Scientist: The target is a PF03932 family protein, CutC, from the Bacteroidota/Chlorobiota group: MNILLEIAIDGISEGLAAVRAGADRLEVCSRLDVGGLTPEEKLVQSLRKAMRIPIYCMVRPREGGFVYSPAEFQLMLADVEKFKSWKSDGIVAGFLKADGAIDTAQTIEFVRAAAPLPVTFHRAFDETPDLLHALENVIECGVARILTSGGKANAFAGKYMLRELVLRARERVEILAGGGVRPWNVRRIIDSTGVAEVHSAARDEKGLFQESVVAELRKEIPADKRRSG

The starting binder is a nanobody, numbered sequentially along its chain: QVQLVETGGGLVQPGGSLRLSCAASGFDFDYYILGWARQVPGKGLEWVSYITRLGVSIYQDSVKGRFTISRDNAKSTVYLQMNSLKPEDTAVYYCATGRAAWLLAGVGSSWGQGTQVTVSS

Modelled complex:
Amino acid sequence: MNILLEIAIDGISEGLAAVRAGADRLEVCSRLDVGGLTPEEKLVQSLRKAMRIPIYCMVRPREGGFVYSPAEFQLMLADVEKFKSWKSDGIVAGFLKADGAIDTAQTIEFVRAAAPLPVTFHRAFDETPDLLHALENVIECGVARILTSGGKANAFAGKYMLRELVLRARERVEILAGGGVRPWNVRRIIDSTGVAEVHSAARDEKGLFQESVVAELRKEIPADKRRSG
Amino acid sequence: QVQLVETGGGLVQPGGSLRLSCAASGFDFDYYILGWARQVPGKGLEWVSYITRLGVSIYQDSVKGRFTISRDNAKSTVYLQMNSLKPEDTAVYYCATGRAAWLLAGVGSSWGQGTQVTVSS
């Protein structure tokens, strides 16, 4: 079983180290200390020049919640056009209404603007009041992937809901397990949920990026590379 | 077993129209995303459009405003209405189902056998 390893980074040296250690895809942000904001042009263009693995760029203009004014949303759409011109491989965003429900109107318009780039709906999904209802809404918006902890503080705590999301998705959307994914829990998360993709910021207990955490995650992830048949 | 059968291709002059049909069976058609991809000579496989269960349609930029995807869930059929055809639309067109990521990437989707569209004067 080939499990895709996505690593979140907010600097060029971290991106290079993540690839070196076995990352399959990068989520490119600024300010990972606040969960990730829109990255700067220099970072995205440097990564594009330096590597061939997929880079998915965050579109999140500010800290705080995921209810965006029309003006904020227009800025986010403009950022999508920039990332398409800079040869990004995907876009990451999330849109909620004030009551916590998925903002399907903004999500559909964003997905249409991003095409042909796939959109990952980020952990704003975990703030919705009913994750199974939100799942169906996000699928109907044409989103390609959902980054989720199963509605809990971390993916291990959310593993039963993650399993339910995978089953209910019925291959219509990719479930990307994220939130506290570590070398010591990633196998148990994969085995109990059936996700094919996992996400980590690969940070130590001090919050610092560690190439060794990426390498350890890679080692723990099942490989079908030795399958003969 | 998933089966997808495309029809409706042919030769057409620039500015003309064609309507492609894809008859599907072997899966819960009403539940899944359906789409079209095309193989342009010398350029490989590229995504064209997909449509969600309830009719949200998404298009590649080069076909927006000219192509319309639709589905008839009662008939398990997806359509591609192609208007204002250009020579660069010449390709083998494939119907596909799968998740949005696969349809956009052209990887891991279930495919039909394709129908040729040729746009030339």
């Amino acid at each position: 079983m080939n499990i895709l390893l996505e690593i979140a980074i907010d600097g060029i040296s971290e991106g290079l180290a993540a690839v070196r250690a076995g990352a399959d895809r990068l989520e490119v942000c600024s300010r990972l200390d606040v969960g990730g904001l829109t990255p700067e042009e220099k970072l995205v263009q440097s990564l594009r020049k330096a590597m061939r693995i997929p880079i998915y760029c965050m579109v999140r203009p500010r800290e705080g919640g995921f209810v965006y004014s029309p003006a904020e949303f227009q800025l986010m759409l403009a950022d999508v056009e920039k990332f398409k011109s800079w040869k990004s491989d995907g876009i990451v965003a999330g849109f909620l209404k004030a009551d916590g429900a998925i903002d399907t109107a903004q999500t559909i318009e964003f997905v249409r603007a991003a095409a042909p780039l796939p959109v990952t709906f980020h952990r704003a999904f975990d703030e919705t009041p009913d994750l199974l209802h939100a799942l169906e809404n996000v699928i109907e918006c044409g989103v390609a992937r959902i980054l989720t902890s199963g509605g809990k503080a971390n993916a291990f705590a959310g593993k039963y809901m993650l399993r339910e999301l995978v089953l209910r998705a019925r291959e219509r959307v990719e479930i990307l397990a994220g939130g506290g994914v570590r070398p010591w829990n990633v196998r148990r998360i994969i085995d109990s949920t059936g996700v094919a993709e996992v996400h980590s910021a690969a940070r130590d207990e001090k919050g610092l990026f560690q190439e060794s955490v990426v390498a350890e995650l890679r080692k723990e992830i099942p490989a079908d590379k030795r399958r003969s048949g | 077993q998933v089966q997808l059968v495309e029809t409706g291709g042919g030769l057409v002059q620039p500015g003309g129209s064609l309507r492609l049909s894809c008859a599907a069976s072997g899966f819960d058609f009403d539940y899944y995303i359906l789409g079209w991809a095309r193989q342009v000579p010398g350029k490989g496989l590229e995504w064209v459009s997909y449509i969600t269960r309830l009719g949200v349609s998404i298009y590649q930029d080069s076909v927006k405003g000219r192509f319309t995807i639709s589905r008839d869930n009662a008939k398990s059929t997806v359509y591609l209405q192609m208007n204002s055809l250009k020579p660069e639309d010449t390709a083998v067109y494939y119907c596909a189902t799968g998740r949005a990521a696969w349809l956009l990437a052209g990887v891991g989707s279930s495919w039909g056998q394709g129908t040729q569209v040729t746009v030339s004067s």

Where does it sit?

Colleague: On a patch of target helices, strands and loops. CDR1 faces target Arg170 and Arg172, CDR2 lies near Glu140 and Arg112, and CDR3 reaches Ala144, Pro118 and Glu174. All structures and outcomes here are computed predictions, and real binding may differ.

Scientist: Each step is compared with the incumbent, the best design so far. Which way does A100P + V107R move binding?

Colleague: Sharply upward, by prediction, making it the incumbent. In CDR3, Ala100 touches target Ala144, while Pro100 also reaches Val143 and may stiffen the loop. Binder position 107 makes no steady contact either way, but the credit can't be divided.

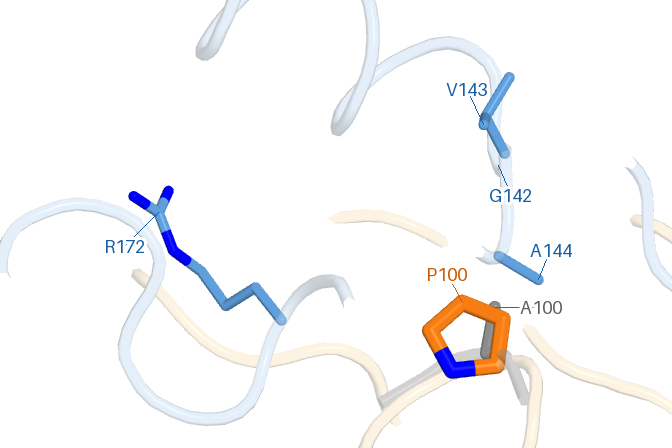
A100P, with the old side chain gray, the new one orange, and target Gly142, Val143, Ala144 and Arg172 blue. The close-ups each come from a single predicted structure, whose polar contacts are dashed; only those that persist from model to model count as bonds in the text.

Scientist: What does Y32S + I33V + G55F do?

Colleague: It greatly weakens predicted binding. In CDR1, Tyr32 lies against target Arg170, Glu171 and Arg172, and Ile33 against Arg172. Smaller side chains may leave gaps, and phenylalanine may crowd CDR2 near target Glu140, but the variant has no reliable pose to check.

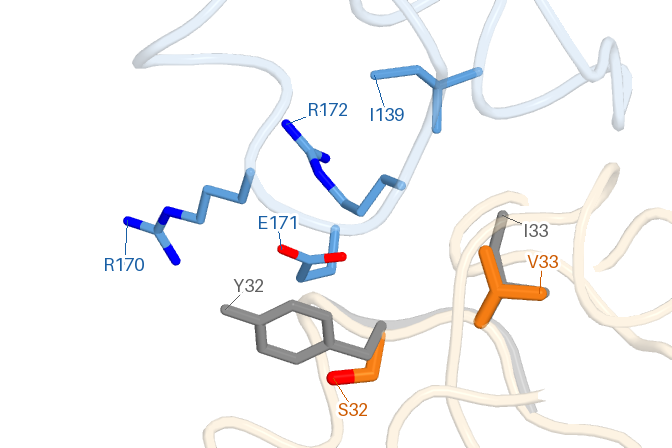
Y32S and I33V laid onto the earlier pose, beside target Arg170, Glu171 and Arg172.

Scientist: Would I regret ordering P100A + W102Y + L104P?

Colleague: Probably; predicted binding is much worse. Binder Tyr102 gains contact with target Ala144 and a hydrogen bond to the Arg172 backbone. But position 100 loses target Val143 and Ala144, and position 104 loses Pro116 and Pro118. That nonpolar packing seems to matter more.

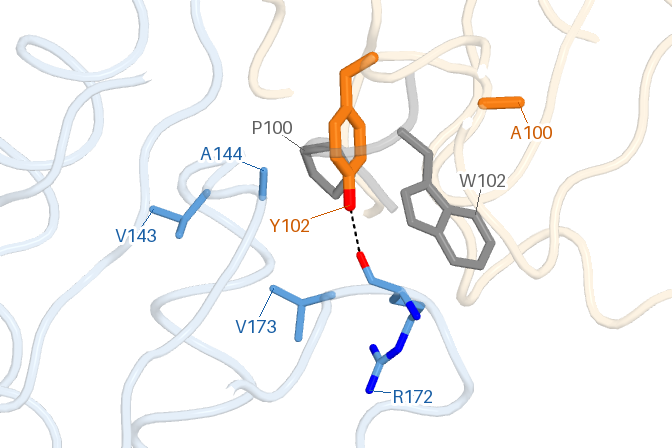
W102Y and P100A, with the old binder laid onto the new pose, near target Val143, Ala144 and Arg172.

Scientist: Which direction for Y32Q + L54K + S57Y?

Colleague: Steeply downward in the model. Binder Lys54 and Tyr57 keep their backbone bonds to target Glu140 and Arg112. Gln32 bonds to the target's Arg170 backbone but gives up the ring's packing, the likeliest cost.

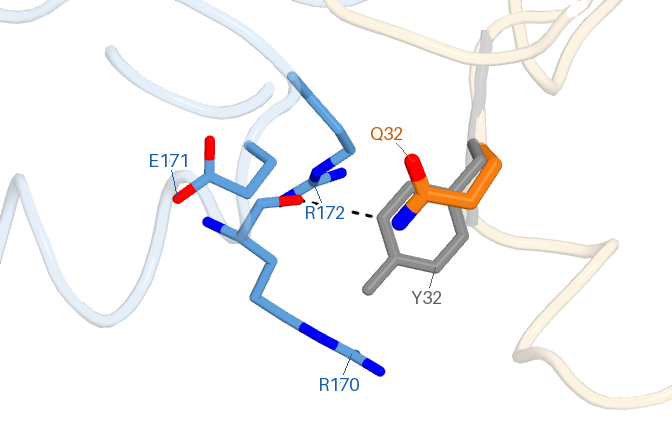
Y32Q beside target Arg170, Glu171 and Arg172.

Scientist: What happens with S57A + R99S + W102L?

Colleague: Predicted binding strengthens, and this becomes the incumbent. Binder Ser99 trades arginine's salt bridges with target Glu171 and Glu174 for a hydrogen bond to Glu174, so those bridges appear dispensable. Binder Ala57 keeps the backbone bond to target Arg112, which binder Ile58 now touches too. Leu102, like the tryptophan, only grazes the target.

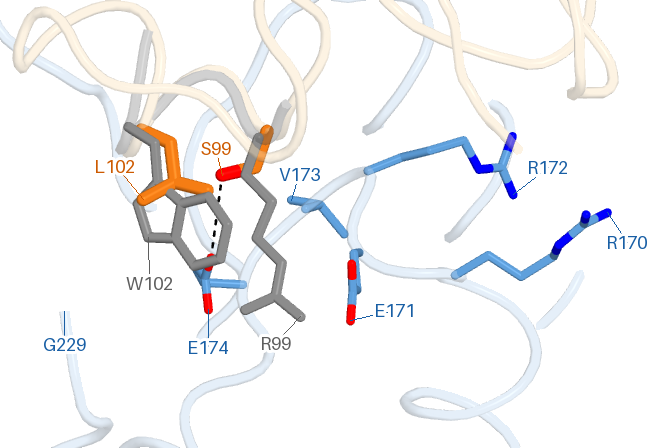
R99S and W102L near target Glu171, Arg172, Val173 and Glu174.

Scientist: Is P100Y + A101W a purchase I'd regret?

Colleague: Probably; predicted binding falls steeply, with no dependable pose. Binder Pro100 fits against target Gly142, Val143 and Ala144, with Ala101 just brushing the surface. Two large rings may not fit there.

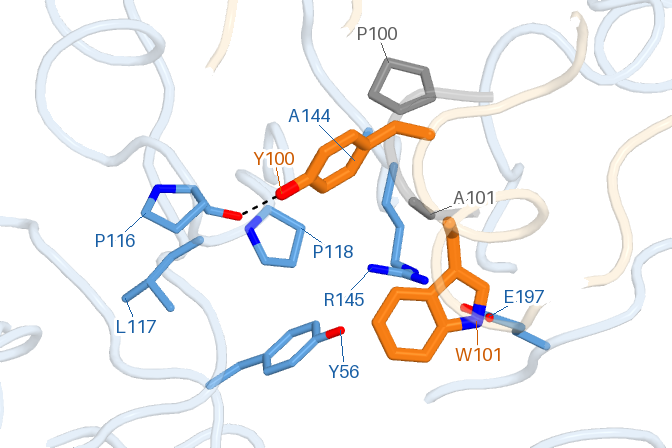
P100Y and A101W near target Pro116, Pro118, Ala144 and Arg145.

Scientist: Up or down for D28Q + Y31E + A101M?

Colleague: Down, by prediction. The salt bridge to target Arg170 passes from binder Asp28 to Glu31, but the ring at 31 is gone, and Tyr32, Tyr50 and Ile58 each lose some packing. Binder Met101 reaches target Pro118 and Ala144, apparently without compensating.

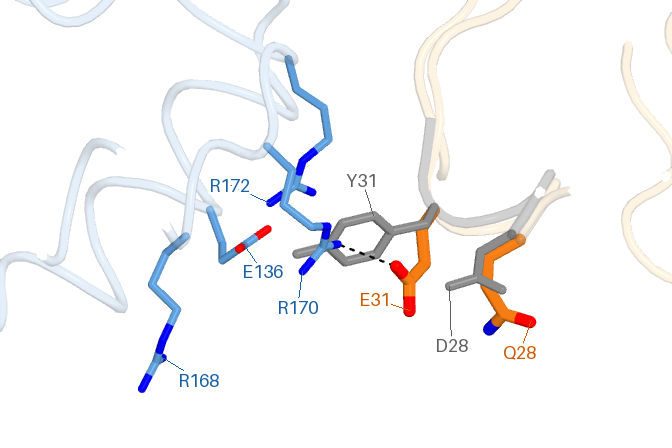
Y31E and D28Q beside target Arg170 and Arg172.

Scientist: What does G55E + L102F + L104G do?

Colleague: It weakens modelled binding. Binder Phe102 rests on target Glu174, but Gly104 has no side chain to cover target Pro116 and Pro118, and binder Pro100 slips off Val143. Binder Glu55 finds no partner, and nearby target Glu140 may repel it.

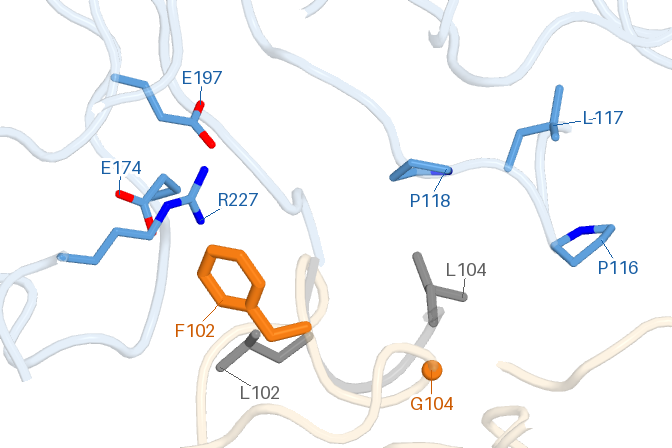
L104G and L102F near target Pro116, Pro118 and Glu174.

Scientist: Would I be sorry to order Y31F + Y32W + Y59R?

Colleague: Probably; expected binding is far worse. Binder Phe31 still lies against target Arg170 and Arg172, but Trp32 loses both, and Asp28 loses its salt bridge. Tryptophan may be too bulky here. Binder position 59 hardly meets the target before or after.

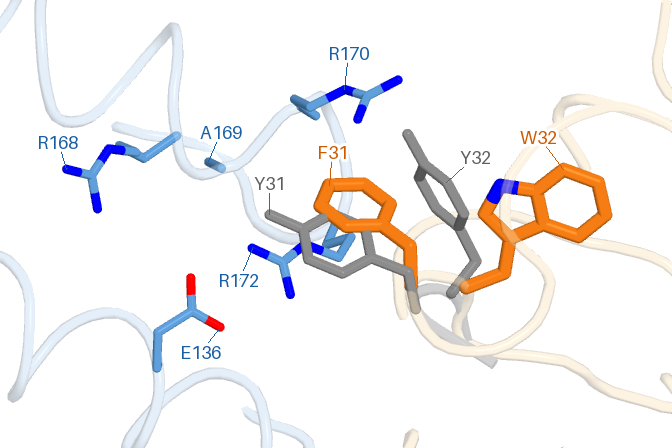
Y31F and Y32W beside target Arg170 and Arg172.

Scientist: Which way does Y31F + Y32N + L54E go?

Colleague: Far downward in the prediction, without a trustworthy pose. Binder Asn32 lacks the ring that covers the target arginines, and Glu54 would put an acid beside target Glu140. Either could contribute.

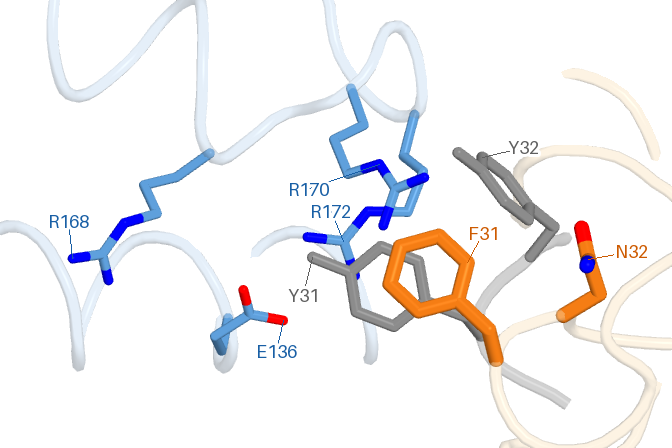
Y31F and Y32N near target Arg170 and Arg172.

Scientist: What is the effect of I33V + T52V + R53M?

Colleague: Predicted binding weakens greatly. Binder Thr52 hydrogen-bonds to both the backbone and side chain of target Glu140, which valine, lacking a hydroxyl, cannot reproduce. Met53 packs there but loses its backbone bond, and Val33 has no steady contact. Binder Asp28, Tyr32 and Tyr50 lose polar contacts while others form, suggesting a shifted fit.

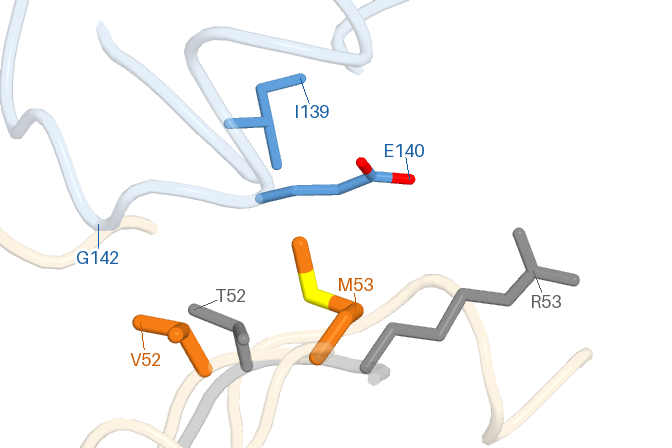
T52V and R53M beside target Ile139, Glu140 and Gly142.

Scientist: Would I regret Y31F + L34M + G108A?

Colleague: No, predicted binding improves, and it becomes the incumbent. Binder Phe31 keeps its packing on target Arg170 and Arg172 but drops the hydrogen bond to Arg172, and Ser99 loses its bond to Glu174. Binder Met34 and Ala108 make no steady target contact, so the contacts don't explain the gain.

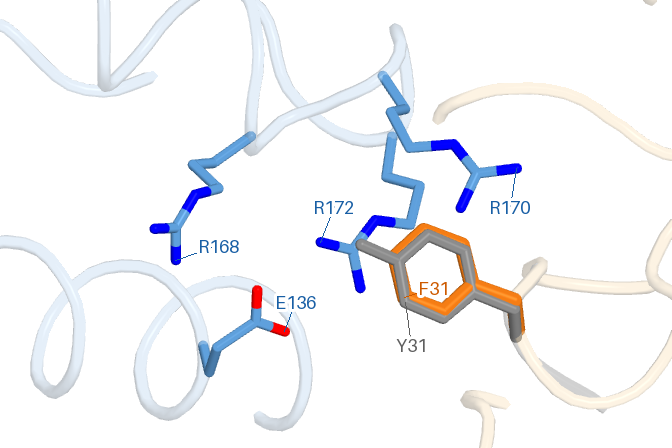
Y31F beside target Arg170 and Arg172.

Scientist: What direction does Y50K + T52L + P100A take?

Colleague: Strongly downward in the model, with no credible pose. Binder Tyr50 and Thr52 hydrogen-bond to target Gly142 and Glu140, and Pro100 packs from Gly142 to Ala144. Replacing all three probably removes the hold on that stretch.

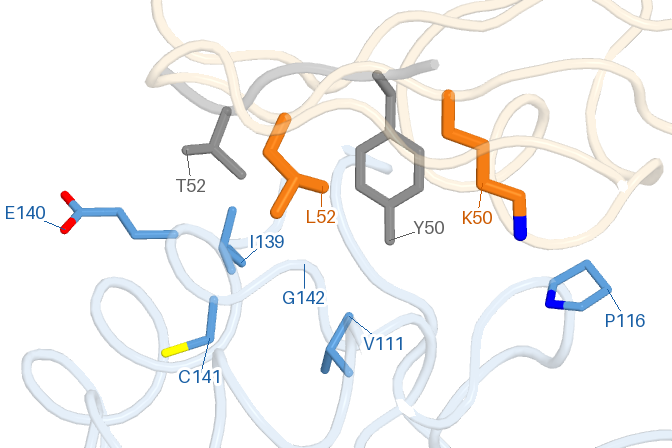
T52L and Y50K near target Glu140, Cys141 and Gly142.

Scientist: What does Y32F + Y50R + Y59L do?

Colleague: It weakens predicted binding severely. Binder Phe32 keeps target Arg172 but loses Arg170, suggesting the hydroxyl matters here. Binder Arg50 still bonds to target Gly142 but no longer packs on it, and Thr52 loses its bond to the Glu140 backbone. Leu59 stays peripheral.

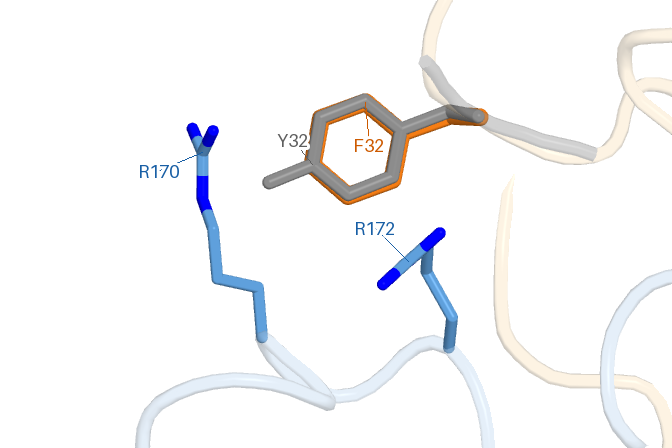
Y32F beside target Arg170 and Arg172.

Scientist: Would I regret ordering F31I + L54V + A57G?

Colleague: Not really; predicted binding is about unchanged, so the incumbent stays. Binder Ile31 keeps only target Arg170, and Gly57 retains the backbone bond to Arg112. Binder Val54 and Thr52 each lose a hydrogen bond to target Glu140, but Arg53 gains a salt bridge to it, perhaps balancing the losses.

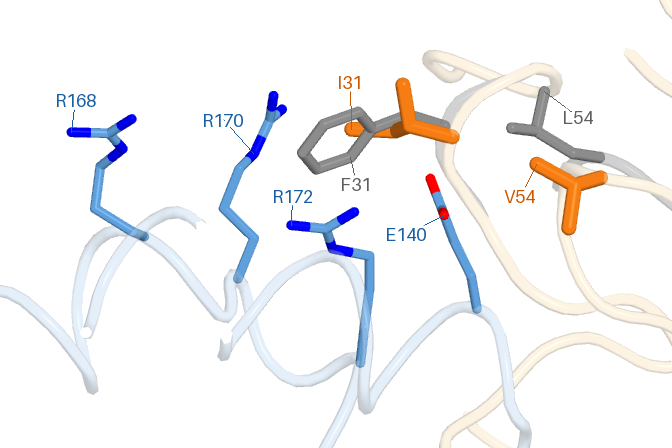
F31I and L54V near target Glu140, Arg170 and Arg172.

Scientist: Which way for F31Y + L54F + A101S?

Colleague: Downward, by prediction. Binder Tyr31 regains its hydrogen bond to target Arg172, while Phe54 and Ser101 keep their predecessors' contacts. Only binder Ile58's packing on target Arg112 is lost, which leaves the cause unclear.

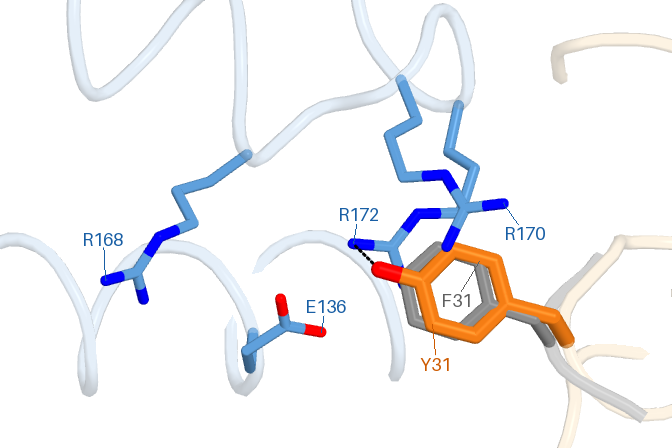
F31Y beside target Arg170 and Arg172.

Scientist: So which design is best overall?

Colleague: The one carrying Y31F + L34M + S57A + R99S + A100P + W102L + V107R + G108A. Its predicted binding is far better than the start's, and its interface is modelled with confidence.

Its sequence is: QVQLVETGGGLVQPGGSLRLSCAASGFDFDFYIMGWARQVPGKGLEWVSYITRLGVAIYQDSVKGRFTISRDNAKSTVYLQMNSLKPEDTAVYYCATGSPALLLAGRASSWGQGTQVTVSS

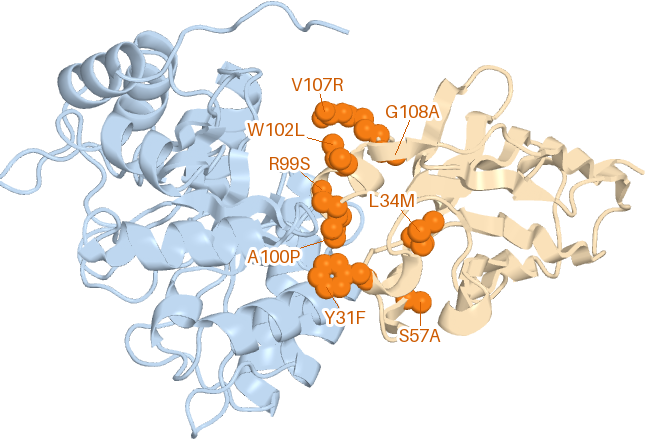
The final complex, with the target pale blue, the binder pale orange, and side chains that differ from the start as orange spheres.

Scientist: What does this target want from a binder?

Colleague: Substitutions came in groups, so these preferences are inferred. Against target Arg170 and Arg172, the predictions favor binder Tyr32, with both ring and hydroxyl, supported by Asp28's salt bridge and a hydrophobic residue at 31. Along target Glu140 to Ala144, they favor binder Tyr50 and Thr52 for hydrogen bonding and compact Pro100 for packing. Binder Leu104 suits target Pro116 and Pro118, while framework Trp47 and Asp61, never varied, meet Pro116 and Lys84. Small side chains serve at binder positions 57 and 99.

The predictions argue against replacing binder Tyr32, removing Thr52's hydroxyl, putting large rings at 100 and 101, stripping Leu104's packing, or adding acids near target Glu140. An extra hydrogen bond or salt bridge seldom seems to repay lost packing.